The surface covered by this nanobody lay on the transcription antitermination protein NusB from Negativicoccus succinicivorans. It ran along a helix near the N-terminus, across the following loop, and onto neighbouring helices.

Target sequence: MTRRQARIQALQLLYSHEINPEAEKSVLPDQESSGHDEYAQKIITAVDQNQTAIDVLINRYSKNWNTAQMNKVDLVLLRMAIAESKYIEDEELTPAIIINEALDLTRQYSTDEAVRFVNGVLDAAMKDS

Starting nanobody: QVQLQESGGGLVQAGGSLRLSCAASGRTISDYTMGWFRQAPGKEREFVAAVSASGTLRYNADSVKGRFTISRDNAKNTVSLQMNSLKPEDTAVYYCAAIGFDTEVKGMQTYWGQGTQVTVSS

This is the structural model for those sequences.
Amino acid sequence: MTRRQARIQALQLLYSHEINPEAEKSVLPDQESSGHDEYAQKIITAVDQNQTAIDVLINRYSKNWNTAQMNKVDLVLLRMAIAESKYIEDEELTPAIIINEALDLTRQYSTDEAVRFVNGVLDAAMKDS
Amino acid sequence: QVQLQESGGGLVQAGGSLRLSCAASGRTISDYTMGWFRQAPGKEREFVAAVSASGTLRYNADSVKGRFTISRDNAKNTVSLQMNSLKPEDTAVYYCAAIGFDTEVKGMQTYWGQGTQVTVSS
């Protein structure tokens, strides 16, 4: 599975959890289903284990929105990108790669207006310590 | 358009087991994340379980972890939910969902079945 495909699967799975207002759920994948989706599993685990801290950063830099009112696709894309940047250690992951991948998925799965929003939040959040 | 039809609901005693099935038509499910959701009377619909399009990743709500197993059969265009160690609080209408991107419509799309009733008696 390519890293793009892994991000698409993670996006769909994490989004499935968010389309219900009661979103406090376990996200750990079934171990029997691993093997070919290792990177998707890393993203999902990183988001689940760090969601409170990730959402604090999103709320800080999304001045016109909060996570409860945000478009759910955009919210999940932001969570995934911040998780990849701050909680996944990989020499091949640079901020530029992570942001470009997130913006490509935003163009495909959300709106053109969302691209500017996601870019601005990610640029600020990834510079935050 | 994806049409989804659930089956397999019914009445079962606490501690028992039940297997739900969801048949898809109109389009294959091979590109969709498939999920099960449930809604008890007077409550909001809640996530139960999901399985990735490839079938290699599964995701369970904490309340059902270790008790429920989602599976899919892309060749038969079906998704199933094996429910073990059932509790009265599992009583709800269970809905199958297909989540993904259609080439005809921008954005993430979610398609819902009609629901099947599960009742767990104490």

Residues are numbered sequentially along each chain, without an antibody numbering scheme. All structures and binding outcomes here came from computation, and none was measured.

At the start, the binder's CDR1 met target Gln12 and Leu13 through Thr33. CDR2 hydrogen-bonded to target Gln9, Asp30 and Asp37, while CDR3 lay over Tyr15 and Tyr109. Framework residues Phe37 and Trp112 covered target Ile19.

## Mutant 1: R58W, I99L, G100A

This mutant ranked far lower than the starting design. Binder Arg58 had made a backbone hydrogen bond with target Asp30, while in CDR3, Ile99 had rested on target Tyr15, Ser16 and Ile19 and Gly100 had grazed Gln12. No reliable pose emerged. Reshaping CDR3 may have spoiled its fit against the helix, but no mutation could be singled out.

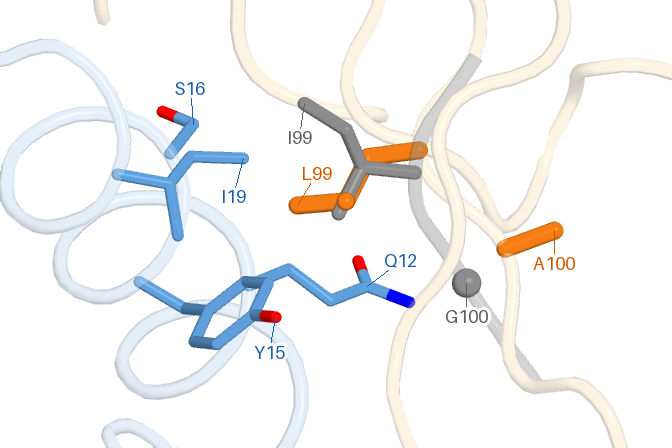
I99L and G100A near target Gln12, Tyr15, Ser16 and Ile19, with old side chains gray, new ones orange and target residues blue. These views use one predicted model apiece and draw its polar contacts as dashes; the description keeps to bonds found in a majority of the models.

## Mutant 2: S52L, G55F, Y59F

These CDR2 mutations ranked lower than the start. Binder Ser52 had hydrogen-bonded to target Gln9, Tyr59 had lain against Leu13, His17 and Val27, and Gly55 had no consistent partner. The mutant could not be placed with confidence, so added bulk at 52 and 55 was only one possible cause.

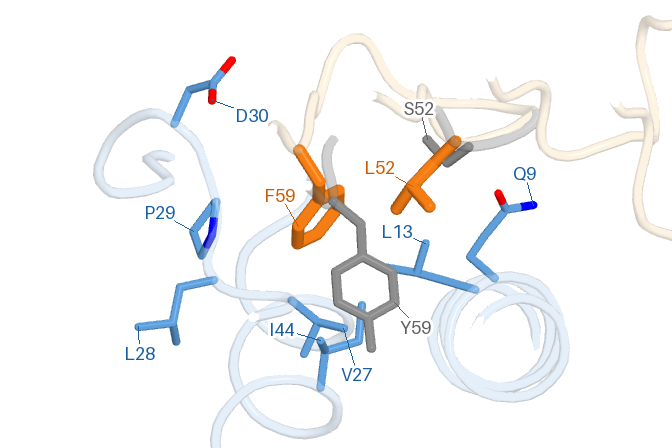
Y59F and S52L beside target Gln9, Leu13, Val27 and Ile44.

## Mutant 3: L57R

On its own, L57R ranked far lower, and the starting design remained the current lead. Binder Leu57 had nestled against target Leu13 and Asp37. Arginine might in principle pair with that aspartate, but no dependable pose was found. The site probably suited a compact hydrocarbon better than a long, charged chain.

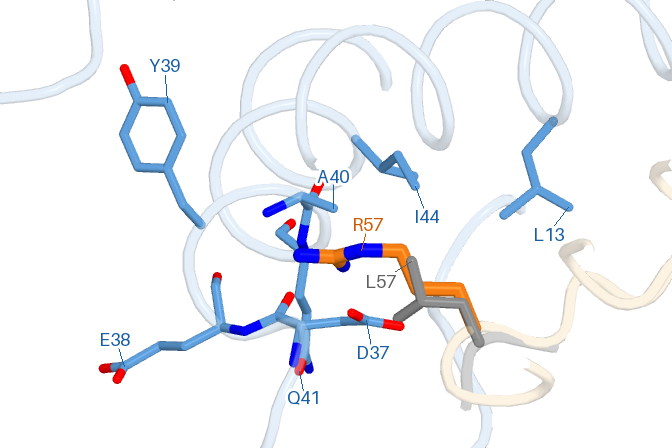
L57R laid onto the earlier design's pose, near target Leu13, Asp37, Ala40 and Gln41.

## Mutant 4: T56S, T110V

The pair ranked higher and became the current lead. In CDR2, Ser56 kept threonine's hydrogen bond to target Asp37 and added a backbone bond with Asp30. In CDR3, Thr110 had only brushed target Tyr15 and Ile19, whereas Val110 packed against Tyr15, a natural neighbour for a methyl replacing a hydroxyl. Binder Leu57 also reached target Gln41, although Asp62 stopped leaning on Ser26. Either mutation could have supplied the gain.

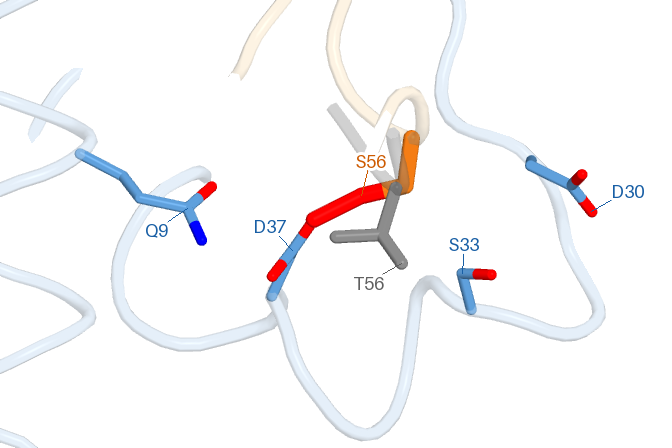
T56S among target Gln9, Asp30, Ser33 and Asp37.

## Mutant 5: R58Y, I99T, M108Y

Together these ranked far lower than the current lead, with no trustworthy pose. Binder Met108 had fitted among target Leu11, Gln12, Tyr15, Val73 and Tyr109, Ile99 had covered Tyr15 and Ser16, and Arg58 had bonded backbone to backbone with Leu28. A rigid tyrosine may not have fitted where methionine could bend, and threonine offered less hydrophobic surface than isoleucine.

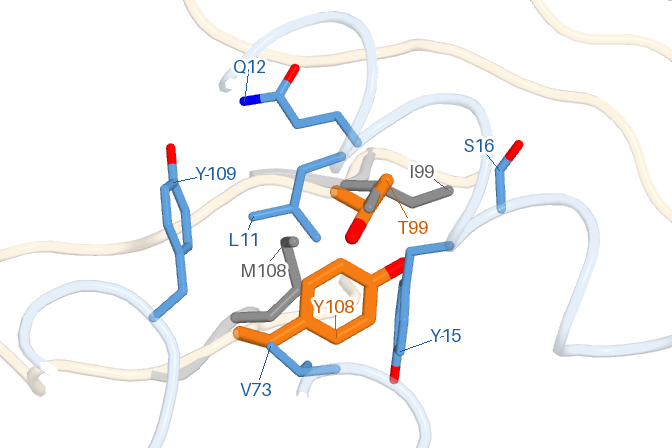
M108Y and I99T laid onto the earlier design's pose, near target Leu11, Tyr15, Ser16, Val73 and Tyr109.

## Mutant 6: S54Y, Y59F

This combination ranked lower. Binder position 54 exchanged a hydrogen bond to target Asp37 for contact with Met1. Phe59 retained target Leu13, Val27 and Ile44, but touched Leu28 and Pro29 in place of Lys25 and Ser26. Either the lost bond or the altered seating against the loop might have been responsible.

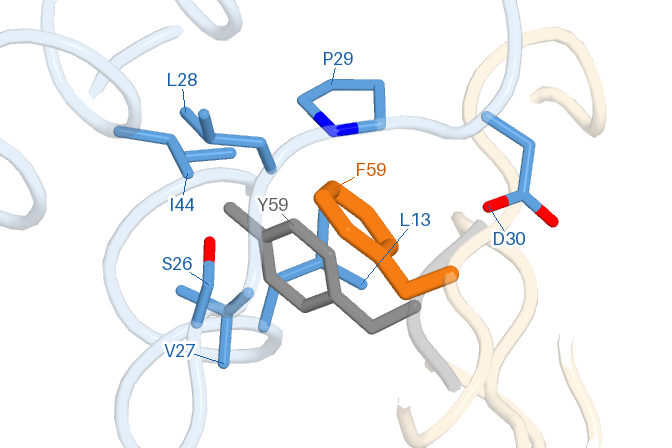
Y59F beside target Leu13, Val27, Leu28, Pro29 and Ile44.

## Mutant 7: S54Y

Alone, S54Y ranked about level with the current lead and was not carried forward. Binder Tyr54 again gave up the bond to target Asp37, lying against Met1 and Gln9. New contacts, including a salt bridge from binder Arg58 to target Asp30, may have compensated. The comparison pointed to Y59F as the costly mutation in mutant 6, at least alongside Tyr54.

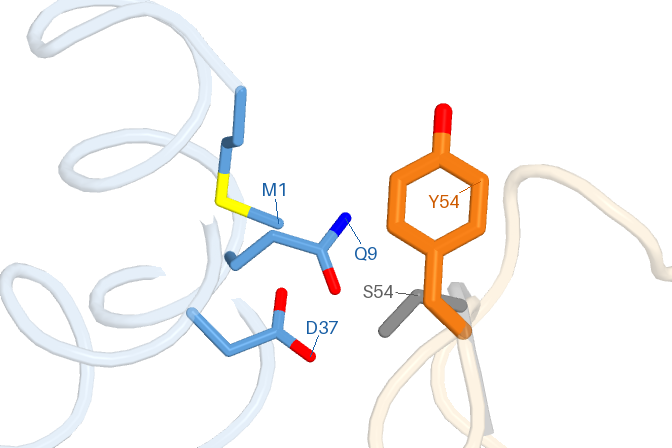
S54Y near target Met1, Gln9 and Asp37.

## Mutant 8: F101L

F101L ranked higher, giving a new current lead. Leucine at this CDR3 position touched target Gln108 and Tyr109, just as phenylalanine had, and binder Ser54 lost its hydrogen bond to target Asp37. The contacts did not explain the gain, though a smaller hydrophobic side chain may have settled more easily there.

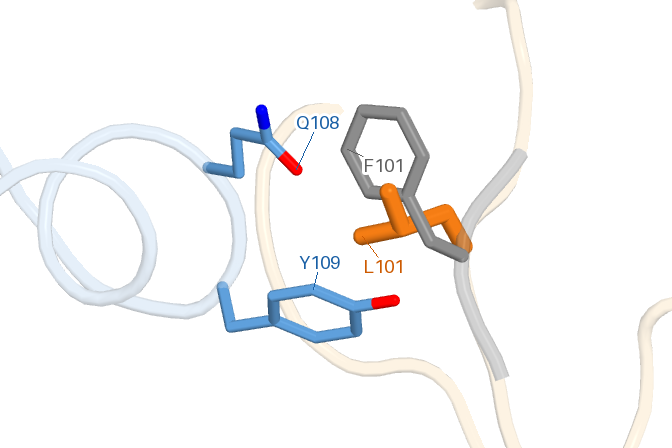
F101L against target Gln108 and Tyr109.

## Mutant 9: A50S, Y59P, I99F

The three mutations ranked far lower. Binder Ser50 gained a hydrogen bond to target Ser16, and Phe99 kept isoleucine's partners while adding a backbone bond to Gln12. However, Tyr59 had spanned target Leu13, Leu14, Lys25, Ser26 and Ile44 and bonded to Asp48, whereas Pro59 touched only Leu28. Binder Asn60 also lost its backbone bond with target Ser26. Proline may have distorted the CDR2 strand, though it was not tested separately.

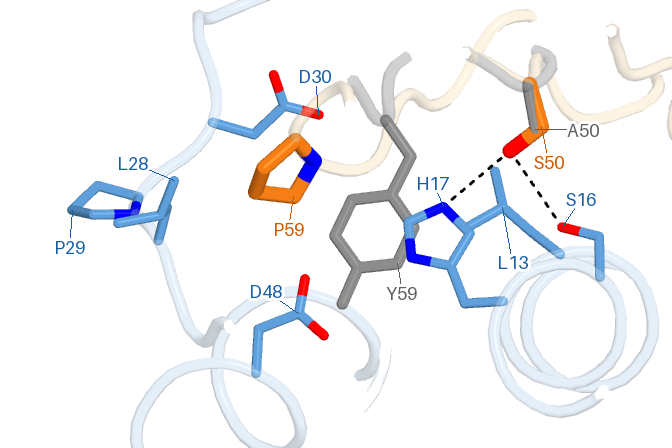
Y59P and A50S near target Leu13, Ser16, Leu28 and Asp48, with the old binder laid onto the new pose.

## Mutant 10: G107H, M108Y

Mutating these CDR3 neighbours gave a design that ranked far lower and had no credible pose. Binder Gly107 and Met108 had formed backbone hydrogen bonds with target Gln108 and Tyr109, respectively. Two rings may have disturbed that pairing and crowded the methionine's pocket. M108Y had now appeared in two steep drops, though never alone.

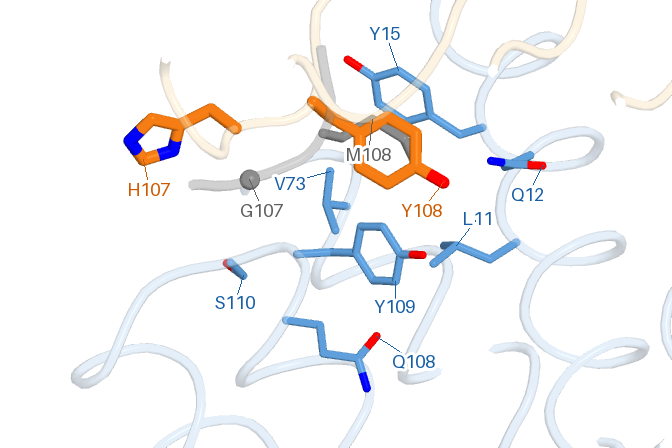
M108Y and G107H near target Leu11, Tyr15, Val73, Gln108 and Tyr109.

## Mutant 11: S56A, L101R, G107L

This mutant ranked lower than the current lead. Binder Ala56 still touched target Asp37, and Arg101 kept leucine's partners while hydrogen-bonding to the backbone of target Gln108. Leu107 lay against target Ser110 and Thr111 but lacked glycine's backbone bond with Gln108. That loss was a plausible cause, since glycine allows backbone shapes that other residues resist.

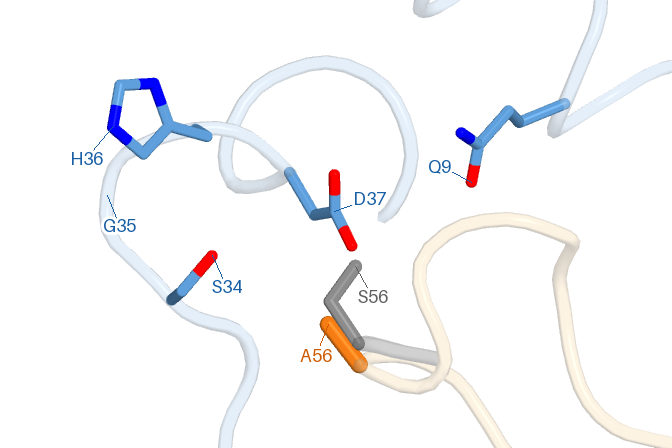
S56A near target Gln9, Ser34 and Asp37.

## Mutant 12: S56V, Y59W, L101E

The result ranked far lower. Binder Val56 stayed against target Asp37, and Glu101 added a hydrogen bond to Gln108. Trp59 lost tyrosine's bond to target Asp48 and moved toward His17, Leu28 and Pro29, while binder Asn60 and Asp62 lost backbone bonds with target Ser26 and Glu24. The larger ring may have displaced the target loop, with the other mutations possibly adding to the cost.

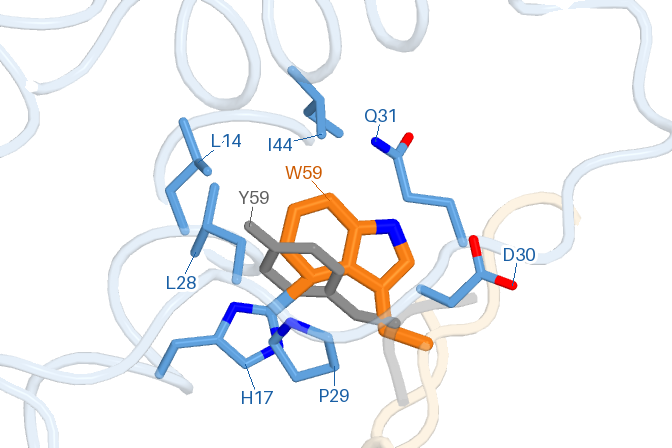
Y59W among target Leu14, His17, Leu28, Pro29 and Ile44.

## Mutant 13: A50F, S52D, G107D

Here too the mutant ranked far lower. Binder Phe50 pressed on target Leu13 and Ser16, which alanine had hardly reached, and binder Thr33 lost its packing on Gln12 and Leu13, suggesting crowding. Asp52 gave up serine's bond to target Gln9 and sat near Asp37, where like charges would be expected to repel. The backbone bond from binder position 107 shifted from target Gln108 to Tyr109.

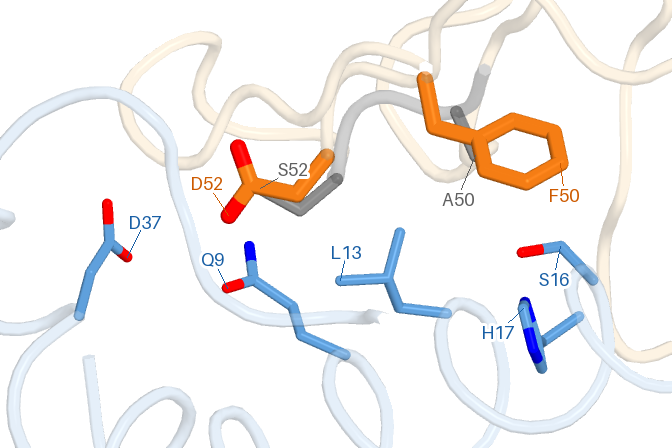
A50F and S52D near target Gln9, Leu13, Ser16 and Asp37.

## Mutant 14: Y59W

By itself, Y59W ranked lower. Binder Trp59 kept target Leu13, Leu14, Lys25 and Ile44 and reached His17 and Val27, but lost Ser26 and the hydrogen bond to Asp48. A bigger ring was evidently no advantage. The milder drop suggested that S56V, L101E or both had contributed in mutant 12.

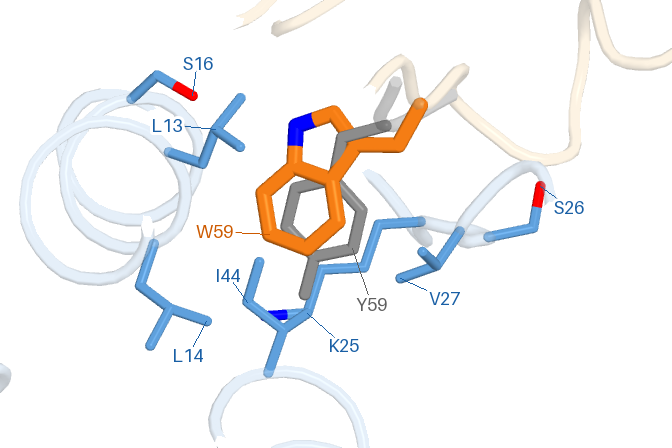
Y59W beside target Leu13, Leu14, Lys25, Val27 and Ile44.

## Mutant 15: T33M, L57Q, L101F

This set ranked far lower. Binder Met33 still touched target Gln12 and Leu13 but lost threonine's hydrogen bonds to Gln12. Gln57 left target Ala40 and Gln41 for Asp37 and a bond to Ser33. Phe101 kept the same partners but reversed the favorable mutation of mutant 8, so all three may have contributed.

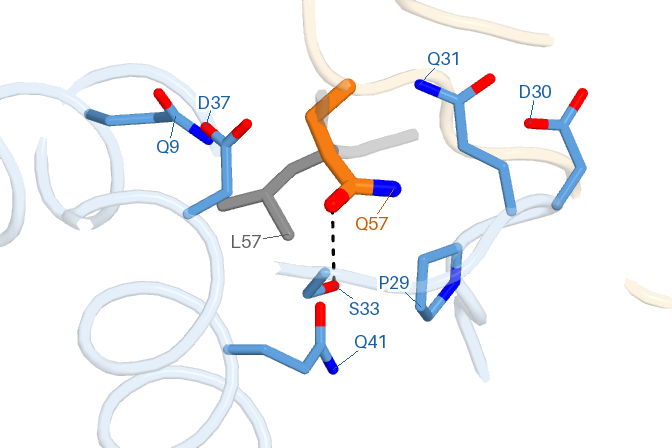
L57Q near target Ser33, Asp37 and Gln41.

## Mutant 16: S52A, R58K, Y59I

These mutations ranked higher and were carried forward. Binder Ala52 traded a hydrogen bond to target Gln9 for packing on Gln9 and Leu13. Lys58, like arginine, only skimmed target Asp30. Ile59 kept just Leu13 of tyrosine's partners, and binder Phe37 gained target Ser16. With several hydrogen bonds lost, the contacts did not readily explain the gain. Smaller side chains may have let CDR2 sit more comfortably, but none could be credited individually.

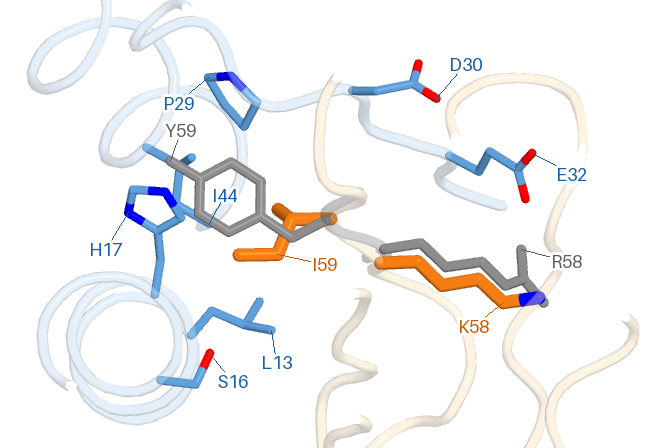
Y59I and R58K near target Leu13, His17, Asp30 and Ile44.

## The best design

Mutant 16 was the best overall, carrying S52A, T56S, R58K, Y59I, F101L and T110V. It ranked far higher than the start, with a confidently predicted interface.

Final nanobody: QVQLQESGGGLVQAGGSLRLSCAASGRTISDYTMGWFRQAPGKEREFVAAVAASGSLKINADSVKGRFTISRDNAKNTVSLQMNSLKPEDTAVYYCAAIGLDTEVKGMQVYWGQGTQVTVSS

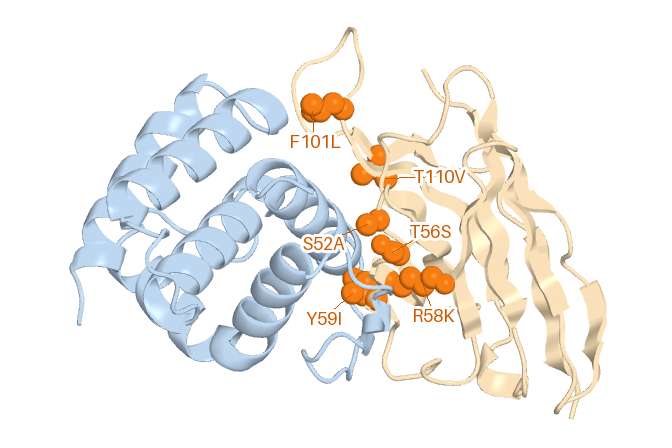
The whole final complex, with the target pale blue, the binder pale orange and side chains that differ from the start as orange spheres.

## What the predictions favored

Along the target's first helix, the predictions favored binder Thr33 hydrogen-bonding to Gln12, and compact hydrophobic side chains (Ala52, Leu57, Ile59) around Leu13. Binder Ile99 covered target Tyr15 and Ser16, while Phe37, Val110 and Trp112 surrounded Ile19. Target Asp37 accepted hydrogen bonds from binder Ser54 and Ser56, although position 54 tolerated tyrosine.

Around target Gln108 and Tyr109, the preferred arrangement was leucine at binder 101, backbone pairing through Gly107 and Met108, and the flexible methionine reaching toward target Leu11 and Val73. Binder Lys106 formed a salt bridge with target Asp112.

The clearest mutations to avoid were L57R and Y59W, each disfavored alone. Evidence from combinations also argued against rings at binder 50 or 108, an acid at 52, proline or phenylalanine at 59, and replacing Thr33 or Gly107. Overall, the predictions favored modestly sized, well-fitted side chains over added bulk or extra contacts.